# Reading an Antibody Interface on a Thiol:Disulfide Interchange Protein

The target is a thiol:disulfide interchange protein from an Oceanospirillaceae bacterium: MESNKMMKTILKLAVIWLMPLTAIAAEYEAGTHYKVLDRPIKSNSDAIIVNEFFGYSCPHCNAFVPALHNWSKQQSDSVRLVEVPVTFGRSWENYAKAYYIGLQLGILEQTHDAMYNAVHVEKRRILSKKALGKFFAEQGVSEADFENAYNSFDLQNKLRQGKNLTVRAKITSVPSMLVNGKYMVDINMAGSPEGMLAVVDYLVAQEQAK

The starting binder is an antibody Fv: VH: EVQLQQSGPELVKPGASVKMSCKASGYTLTFYIMHWVKQKPGQGLEWIGYINPFLGNTKYNEKFKGKATLTSDKSSSTAYMELSSLTSEDSAVYYCARGNGMDYWGQGTLVTVSA VL: DIVMTQSPATLSVTPGDRVSLSCRASQSIDDWLHWYRQKSHESPRLLIKYADELESGIPSRFSGSGSGSDFTLSINSVEPEDVGVYYCQNLKDPPYTFGSGTKLEIK

This is the structural model for those sequences.
């Protein structure tokens, strides 16, 4: 009689525990937590591309940097973060140039954080070509090298590509994220920057399972 | 508050080497190049060179190539200058200064080369 | 190398005087010129950047002007604390040379 009673109790507990596991693997919903693009944006990469759309003048983007950096470090080689500076207006375009010039010169690791610091901690207004040149001089970039990068075909091409991607991804606010050219996530849908990264993790896992 | 704290005075003999430090606080060392400037007693300012503390690359005034060596250590937020083969002409105050604007200067390190 | 020539070498003034210090570059440096003041036993302090931009925290009696190869630092009304040596510096092309300095004294 004891063994039969204990067997029924163990079985009931096992069933209860198994059922909640599927509910704890909470799903995020299209239209609520993320948007599915009507026209997926294809990449040439075998990796899952995760884009972060940002602008150096954006305070929320600045605040998001530590969390995004930590998230990026935790990703496998099959997932790649590619940042996209938005060009919502002329001042935004000037900051986008700073991103791509830093990338072209091979010093983005230094200049990315330095630019956020210049705008948000030092309260600098870097709104012209001349102001950009002065910023890069502080990083040891000669006037000649800056002029070459600023006037390059590569810069104009990257600005055009970034603007095209921003429009196709339906990005109207920053920071926002795009997963594998298919799913767009912003703060409003995700509730917080941490929530946005949680939704991105979910979507990356879904893409990896395909 | 941005501050550059330099190492104390050095009394050294001709032919020796000396290494001095410049510790940055109140900002991130790797966001700016660090310049070094020489000033002999009662004389003007002479640019030695700079280091980019993030990349480790340097640019020297030709006059100081072979004399000065610039290095840095990100983890301690410190830039260094080593002077080699010292002569009496190297007796001076040496400053570090932040960025291409040189908006913040260290207090200087006095080097005296004496037999 | 770009040679920076400052004049006068010494300037003796009375508090309240308006003064002008000259700096000339041996070739055009556009506006890549900074001005510094060095008080006795102190490190240099940035006053003016890029020929005419007043550094934060510097009194408005200081101003800079010029471009190309001829530059001027002006002090509208000299105060006793302005005593020191004033240097200009080329920031366009290395070596980033300094002028020989102008010593400002109170009579």
């Amino acid at each position: 009689m004891e063994s039969n009673k204990m067997m029924k109790t163990i079985l009931k507990l096992a069933v209860i525990w198994l059922m909640p596991l599927t509910a704890i693997a909470a799903e995020y919903e299209a239209g609520t937590h993320y948007k599915v693009l009507d026209r997926p944006i294809k990449s040439n990469s075998d990796a899952i591309i995760v884009n972060e759309f940002f602008g150096y003048s954006c305070p929320h983007c600045n605040a998001f940097v530590p969390a995004l950096h930590n998230w990026s470090k935790q990703q496998s080689d099959s997932v790649r973060l590619v940042e996209v500076p938005v060009t919502f207006g002329r001042s935004w375009e000037n900051y986008a140039k700073a991103y791509y010039i830093g990338l072209q010169l091979g010093i983005l690791e230094q200049t990315h954080d330095a630019m956020y610091n210049a705008v948000h901690v030092e309260k600098r207004r870097i709104l012209s070509k001349k102001a950009l040149g002065k910023f890069f001089a502080e990083q040891g970039v000669s006037e000649a090298d800056f002029e070459n990068a600023y006037n390059s075909f590569d810069l104009q091409n990257k600005l055009r590509q970034g603007k095209n991607l921003t429009v196709r991804a339906k990005i109207t606010s920053v920071p926002s994220m795009l997963v594998n050219g298919k799913y767009m996530v912003d703060i409003n849908m995700a509730g917080s920057p941490e929530g946005m990264l949680a939704v991105v993790d979910y979507l990356v896992a879904q893409e990896q399972a395909k | 508050e941005v501050q550059l704290q330099q190492s104390g005075p050095e009394l050294v003999k001709p032919g020796a080497s000396v290494k001095m430090s410049c510790k940055a606080s109140g900002y991130t060392l790797t966001f700016y190049i660090m310049h070094w400037v020489k000033q002999k007693p009662g004389q003007g300012l002479e640019w030695i060179g700079y280091i980019n503390p993030f990349l480790g690359n340097t640019k020297y005034n030709e006059k100081f190539k072979g004399k000065a060596t610039l290095t840095s250590d990100k983890s301690s937020s410190t830039a260094y200058m080593e002077l080699s083969s010292l002569t009496s002409e190297d007796s001076a105050v040496y400053y570090c200064a932040r960025g291409n604007g040189m908006d913040y200067w260290g207090q200087g390190t006095l080097v005296t080369v004496s037999a | 190398d770009i040679v920076m020539t400052q004049s006068p070498a010494t300037l003796s003034v009375t508090p309240g005087d308006r003064v002008s210090l000259s700096c000339r570059a041996s070739q055009s440096i556009d506006d890549w010129l900074h001005w510094y003041r060095q008080k006795s036993h102190e490190s240099p302090r940035l006053l003016i950047k890029y020929a005419d931009e007043l550094e934060s925290g510097i009194p408005s009696r200081f101003s800079g002007s010029g471009s190309g190869s001829d530059f001027t630092l002006s002090i509208n009304s000299v105060e006793p604390e302005d005593v020191g040596v004033y240097y200009c510096q080329n920031l366009k092309d290395p070596p980033y040379t300094f002028g020989s300095g102008t010593k400002l004294e109170i009579k």

The site is mostly helical and rich in charge. It includes the target's Q110 and its neighbors, E122, K134, and the stretch from A137 to E143, where G140 lies in a loop. HC and LC mark the binder's heavy and light chains, each numbered sequentially, and residues without these labels belong to the target.

Every structure and binding outcome here comes from computation, and none is measured. Each trial modifies the baseline, the best design so far, and is compared with it.

## Trial 1: HC Y32W + N52D

Computed binding goes down sharply with HC Y32W + N52D, and no reliable complex emerges. In the baseline, HC Y32 hydrogen-bonds to E122 and rests against E138, while HC N52 bonds to Q110 and the Q139 backbone. Tryptophan lacks the hydroxyl, and aspartate trades a hydrogen-bond donor for negative charge near an acidic surface. Either could be responsible.

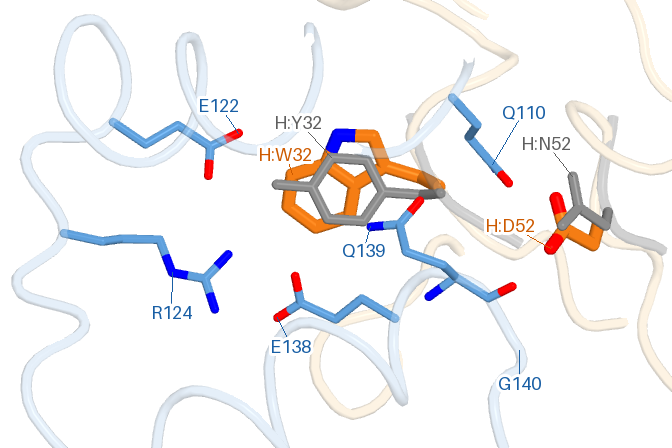
HC Y32W + N52D are overlaid on the baseline pose near Q110, E122 and Q139, with old side chains gray, new ones orange and target residues blue. The close-ups each come from a single predicted structure, whose polar contacts are dashed; the discussion ignores those that don't recur across predictions.

## Trial 2: HC F31H + F54L and LC Y50I

HC F31H + F54L with LC Y50I is predicted to be very harmful, leaving the binding mode uncertain. The original rings all cover target surface: HC F31 lies on D113, A114 and N117, HC F54 on E109 and Q110, and LC Y50 on K134. Smaller or more polar side chains probably cover it less well.

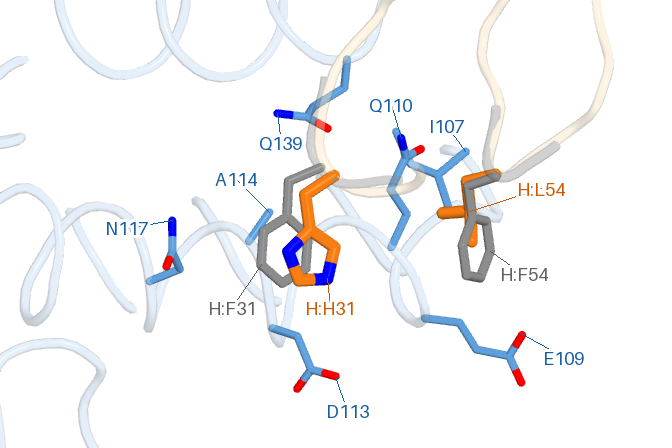
HC F31H + F54L are overlaid on the baseline pose beside E109, Q110, D113 and N117.

## Trial 3: LC D52T + L91T + Y96F

With LC D52T + L91T + Y96F, computed binding goes up, and this variant becomes the baseline. None of these positions holds a steady target contact before or after. Elsewhere, LC D31 gains a salt bridge to K134, so the replacements may act indirectly by adjusting the light-chain loops.

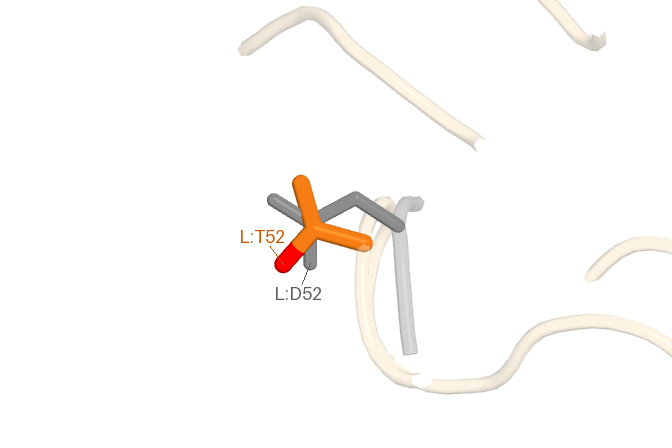
LC D52T is shown, with no target residue near enough to draw.

## Trial 4: HC N100A + M102F

HC N100A + M102F is predicted to be helpful, and both replacements are kept. In CDR-H3, HC N100 rests only against A137. Alanine also reaches E138 and hydrogen-bonds to it through its own backbone, perhaps because a smaller side chain lets the loop settle closer. HC 102 stays off the target, though it may share the credit.

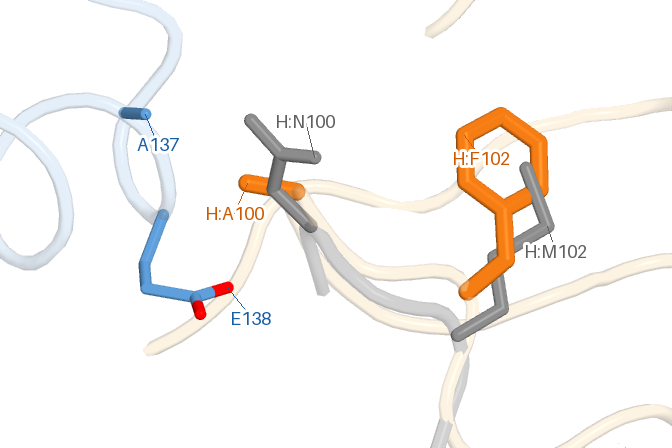
HC N100A + M102F appear with A137 and E138.

## Trial 5: HC Y32F + G101Y and LC W32F

Combining HC Y32F + G101Y with LC W32F sends computed binding far down, with no dependable pose. Phenylalanine at HC 32 cannot hydrogen-bond to E122, and at LC 32 it offers less surface than the tryptophan lying on K134 and A137. HC G101 only grazes E138, and a tyrosine there may not fit.

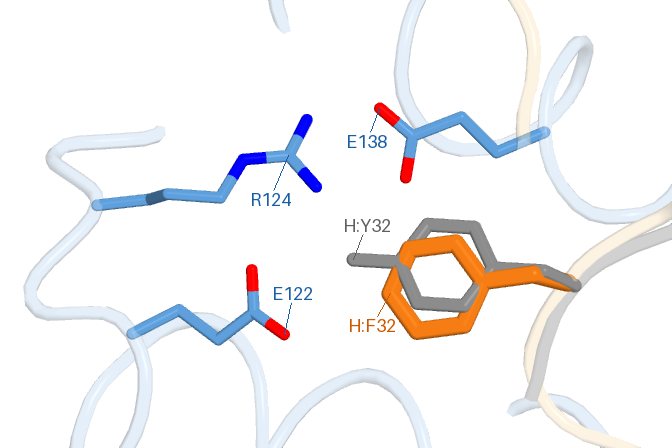
HC Y32F is shown near E122, R124 and E138.

## Trial 6: HC G99F + G101L and LC Y50I

The prediction for HC G99F + G101L with LC Y50I is strongly harmful, and the complex cannot be modelled with confidence. Both glycines brush E138, so large side chains may crowd it or distort CDR-H3. The ring against K134 is also removed, which prevents singling out a cause.

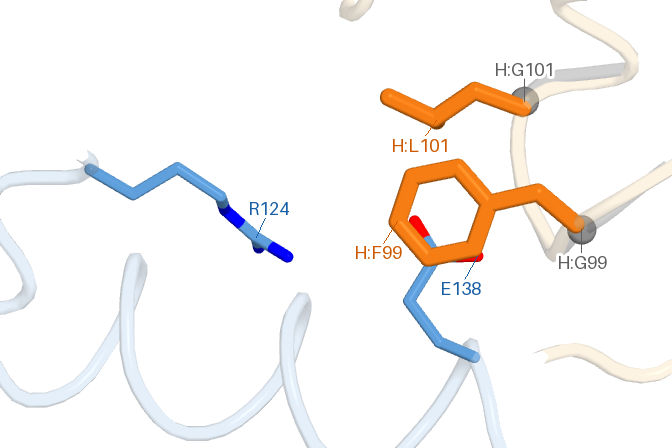
HC G99F + G101L are overlaid on the baseline pose near R124 and E138.

## Trial 7: HC L29F + G101A and LC L33F

Computed binding goes up for HC L29F + G101A with LC L33F, making this the new baseline. HC 101 loses its faint touch on E138, and neither of the other positions engages the target steadily in either form. Contacts do not explain the gain, although better packing beneath the loops is a possibility.

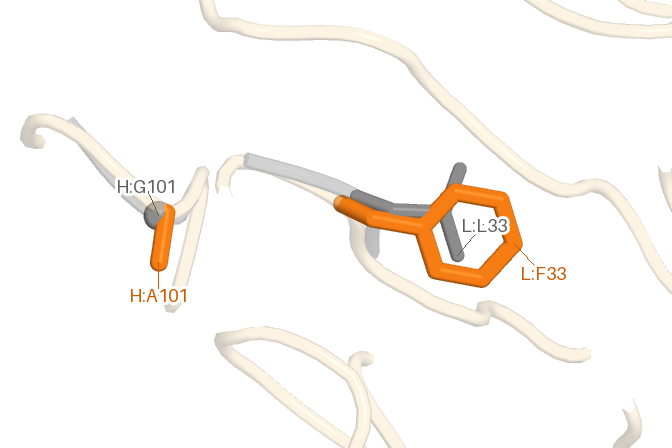
HC G101A and LC L33F are shown, with no target residue in drawing range.

## Trial 8: HC I33V and LC Y50L

HC I33V with LC Y50L is predicted to do great harm, and no trustworthy pose remains. HC I33 lies across E138, Q139 and G140 and shares a backbone-to-backbone hydrogen bond with E138. Valine is just one carbon smaller, but LC 50 simultaneously gives up its ring on K134, so either loss may matter.

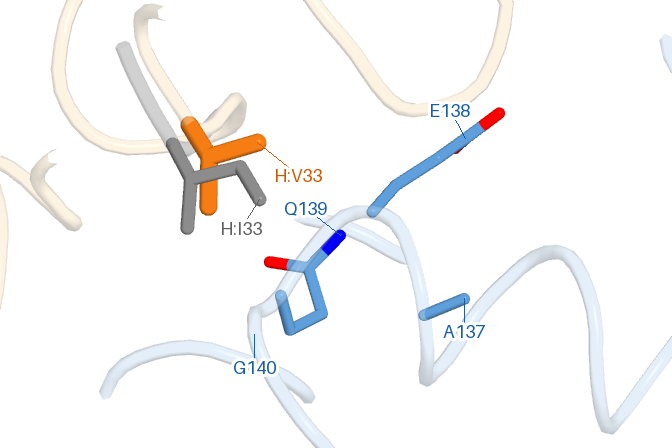
HC I33V sits beside A137, E138, Q139 and G140.

## Trial 9: HC L55Y and LC D30K + W32N

HC L55Y with LC D30K + W32N is predicted to be harmless, with computed binding about level, so the baseline stays. Where HC L55 only skims I107 and Q110, tyrosine presses against both and hydrogen-bonds to the target backbone there. LC D30K turns a close approach of like charges into a salt bridge with E143.

However, LC W32N keeps a hydrogen bond to E143 while giving up packing on K134, A137 and E143. The salt bridges from LC D31 to K134 and LC K92 to E143 also disappear. Gains and losses seem to cancel.

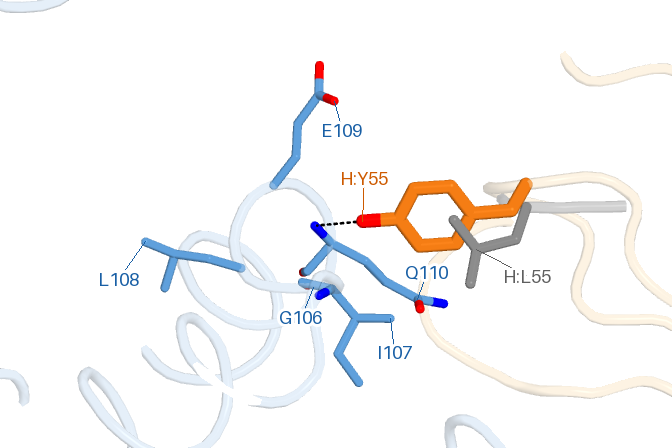
HC L55Y is shown with I107, E109 and Q110.

## Trial 10: HC F31I + I33F and LC D30E

Computed binding goes down steeply under HC F31I + I33F and LC D30E, and the binder's placement becomes unclear. The CDR-H1 swap removes the flat ring from D113, A114 and N117 and puts a ring where isoleucine fits against E138 to G140. Shape therefore seems to matter beyond hydrophobicity. Glutamate at LC 30 also retains the negative charge near E143.

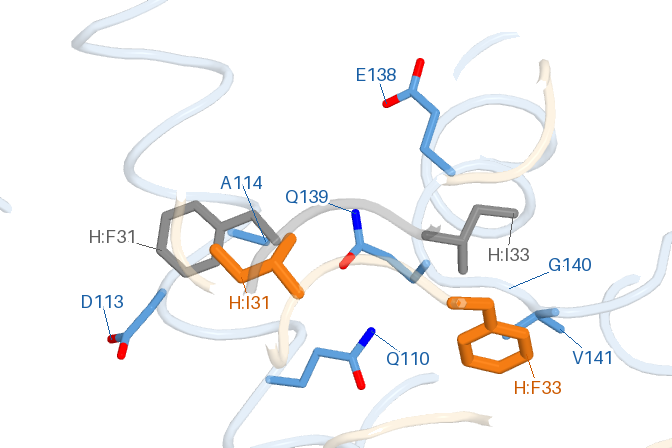
HC F31I + I33F appear near D113, A114, E138 and Q139.

## Trial 11: HC Y50D + F54W and LC D30N

HC Y50D + F54W with LC D30N is predicted to be harmful. HC Y50 rests on G140 and hydrogen-bonds to its backbone, whereas the short aspartate makes no lasting contact. Tryptophan at HC 54 still covers E109 and Q110, and asparagine at LC 30 replaces the like-charge pairing with a hydrogen bond to E143. The lost tyrosine is thus the likeliest cause.

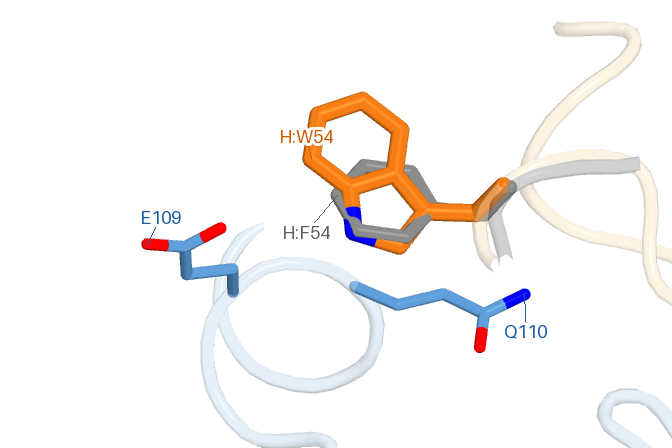
HC F54W lies next to E109 and Q110.

## Trial 12: HC Y32R + I33Y + F54Y

For HC Y32R + I33Y + F54Y, computed binding goes far down and no convincing complex forms. Arginine could in principle pair with E122 or E138, but it replaces a ring that already serves both. Tyrosine at HC 33 may be too large for the E138 to G140 stretch, and the effect of a hydroxyl at HC 54, near E109 and Q110, cannot be separated.

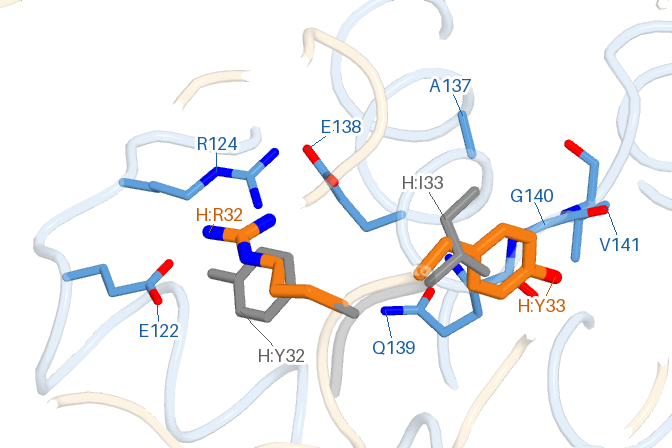
HC Y32R + I33Y are overlaid on the baseline pose around E122, E138 and G140.

## Trial 13: HC I33V + A100Y and LC D30N

HC I33V + A100Y with LC D30N is predicted to be severely harmful. Valine keeps the backbone bond to E138 but no longer reaches G140. Tyrosine at HC 100 holds on to E138 and gains packing and a hydrogen bond with R124, but leaves A137. Asparagine at LC 30 scarcely meets E143. The new contacts apparently cannot make up for a poorer fit at A137 and G140.

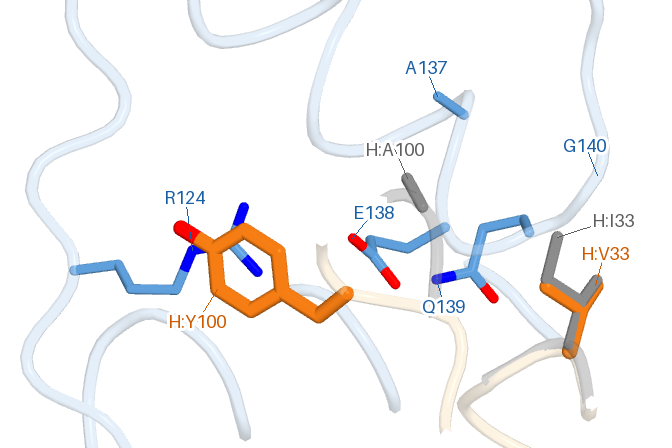
HC I33V + A100Y are shown with R124, A137, E138 and G140.

## Trial 14: HC I33Q + F54L + G99L

HC I33Q + F54L + G99L drives computed binding down heavily, without a credible pose. Glutamine puts a flexible polar group where isoleucine packs on E138 to G140, HC 54 loses its ring on E109 and Q110, and HC 99 gains bulk beside E138. Any of these could contribute.

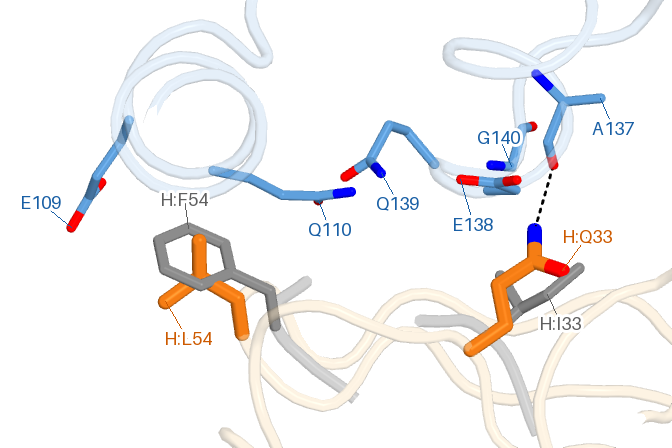
HC I33Q + F54L appear near E109, Q110, E138 and Q139.

## Trial 15: LC D31K + K92H

LC D31K + K92H is predicted to be highly harmful. The salt bridges from LC D31 to K134 and LC K92 to E143 both vanish, and neither new residue holds a steady contact. Lysine would repel K134, and a mostly neutral histidine is a poor partner for E143. The binder shifts and HC Y50 loses its packing on G140, suggesting that these charges help position the whole Fv.

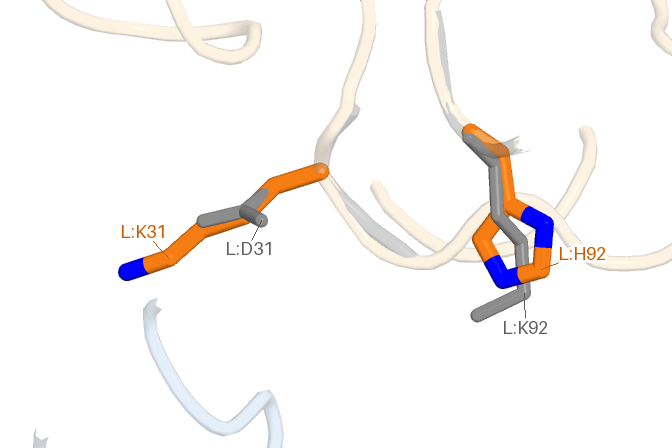
LC D31K + K92H are shown with the old binder overlaid on the new pose and no target residue close enough to draw.

## The resulting design

The best design comes from trial 7 and carries HC L29F + N100A + G101A + M102F and LC L33F + D52T + L91T + Y96F. Its computed binding is far above that of the start, and its interface is modelled with confidence.

Its sequence is: VH: EVQLQQSGPELVKPGASVKMSCKASGYTFTFYIMHWVKQKPGQGLEWIGYINPFLGNTKYNEKFKGKATLTSDKSSSTAYMELSSLTSEDSAVYYCARGAAFDYWGQGTLVTVSA VL: DIVMTQSPATLSVTPGDRVSLSCRASQSIDDWFHWYRQKSHESPRLLIKYATELESGIPSRFSGSGSGSDFTLSINSVEPEDVGVYYCQNTKDPPFTFGSGTKLEIK

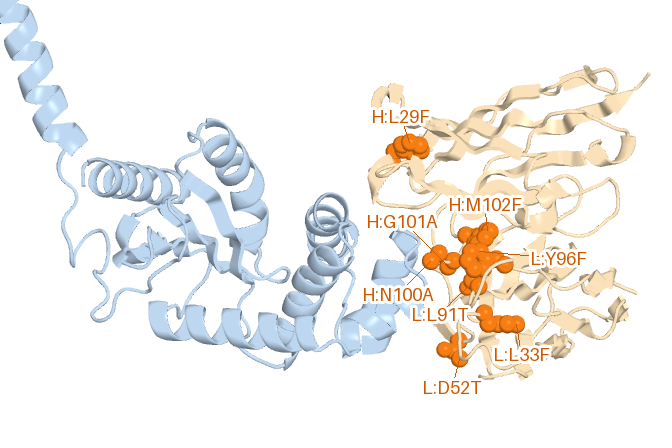
The whole final complex shows the target in pale blue, the binder in pale orange and the side chains that differ from the start as orange spheres.

## What this target wants

The predictions favor a close fit around A137 to G140, with isoleucine at HC 33, tyrosine at HC 50 and small residues at HC 99 to 101. They favor keeping the rings of HC F31 on D113, A114 and N117, HC F54 on E109 and Q110, and LC W32 and LC Y50 on K134. HC Y32 supplies a hydroxyl for E122, and HC N52 a neutral amide for Q110 and Q139. On the light-chain side, an acid at LC 31 suits K134 and a lysine at LC 92 suits E143.

The predictions argue against reshaping HC 31 to 33, adding bulk at HC 99 to 101, putting aliphatic residues at LC 50, or removing the light-chain salt bridges. Because replacements always come in groups, these position-specific preferences are inferences. The computed gains come from preserving the contact side chains apart from a trim at HC 100, while changing residues with little or no direct contact with the target.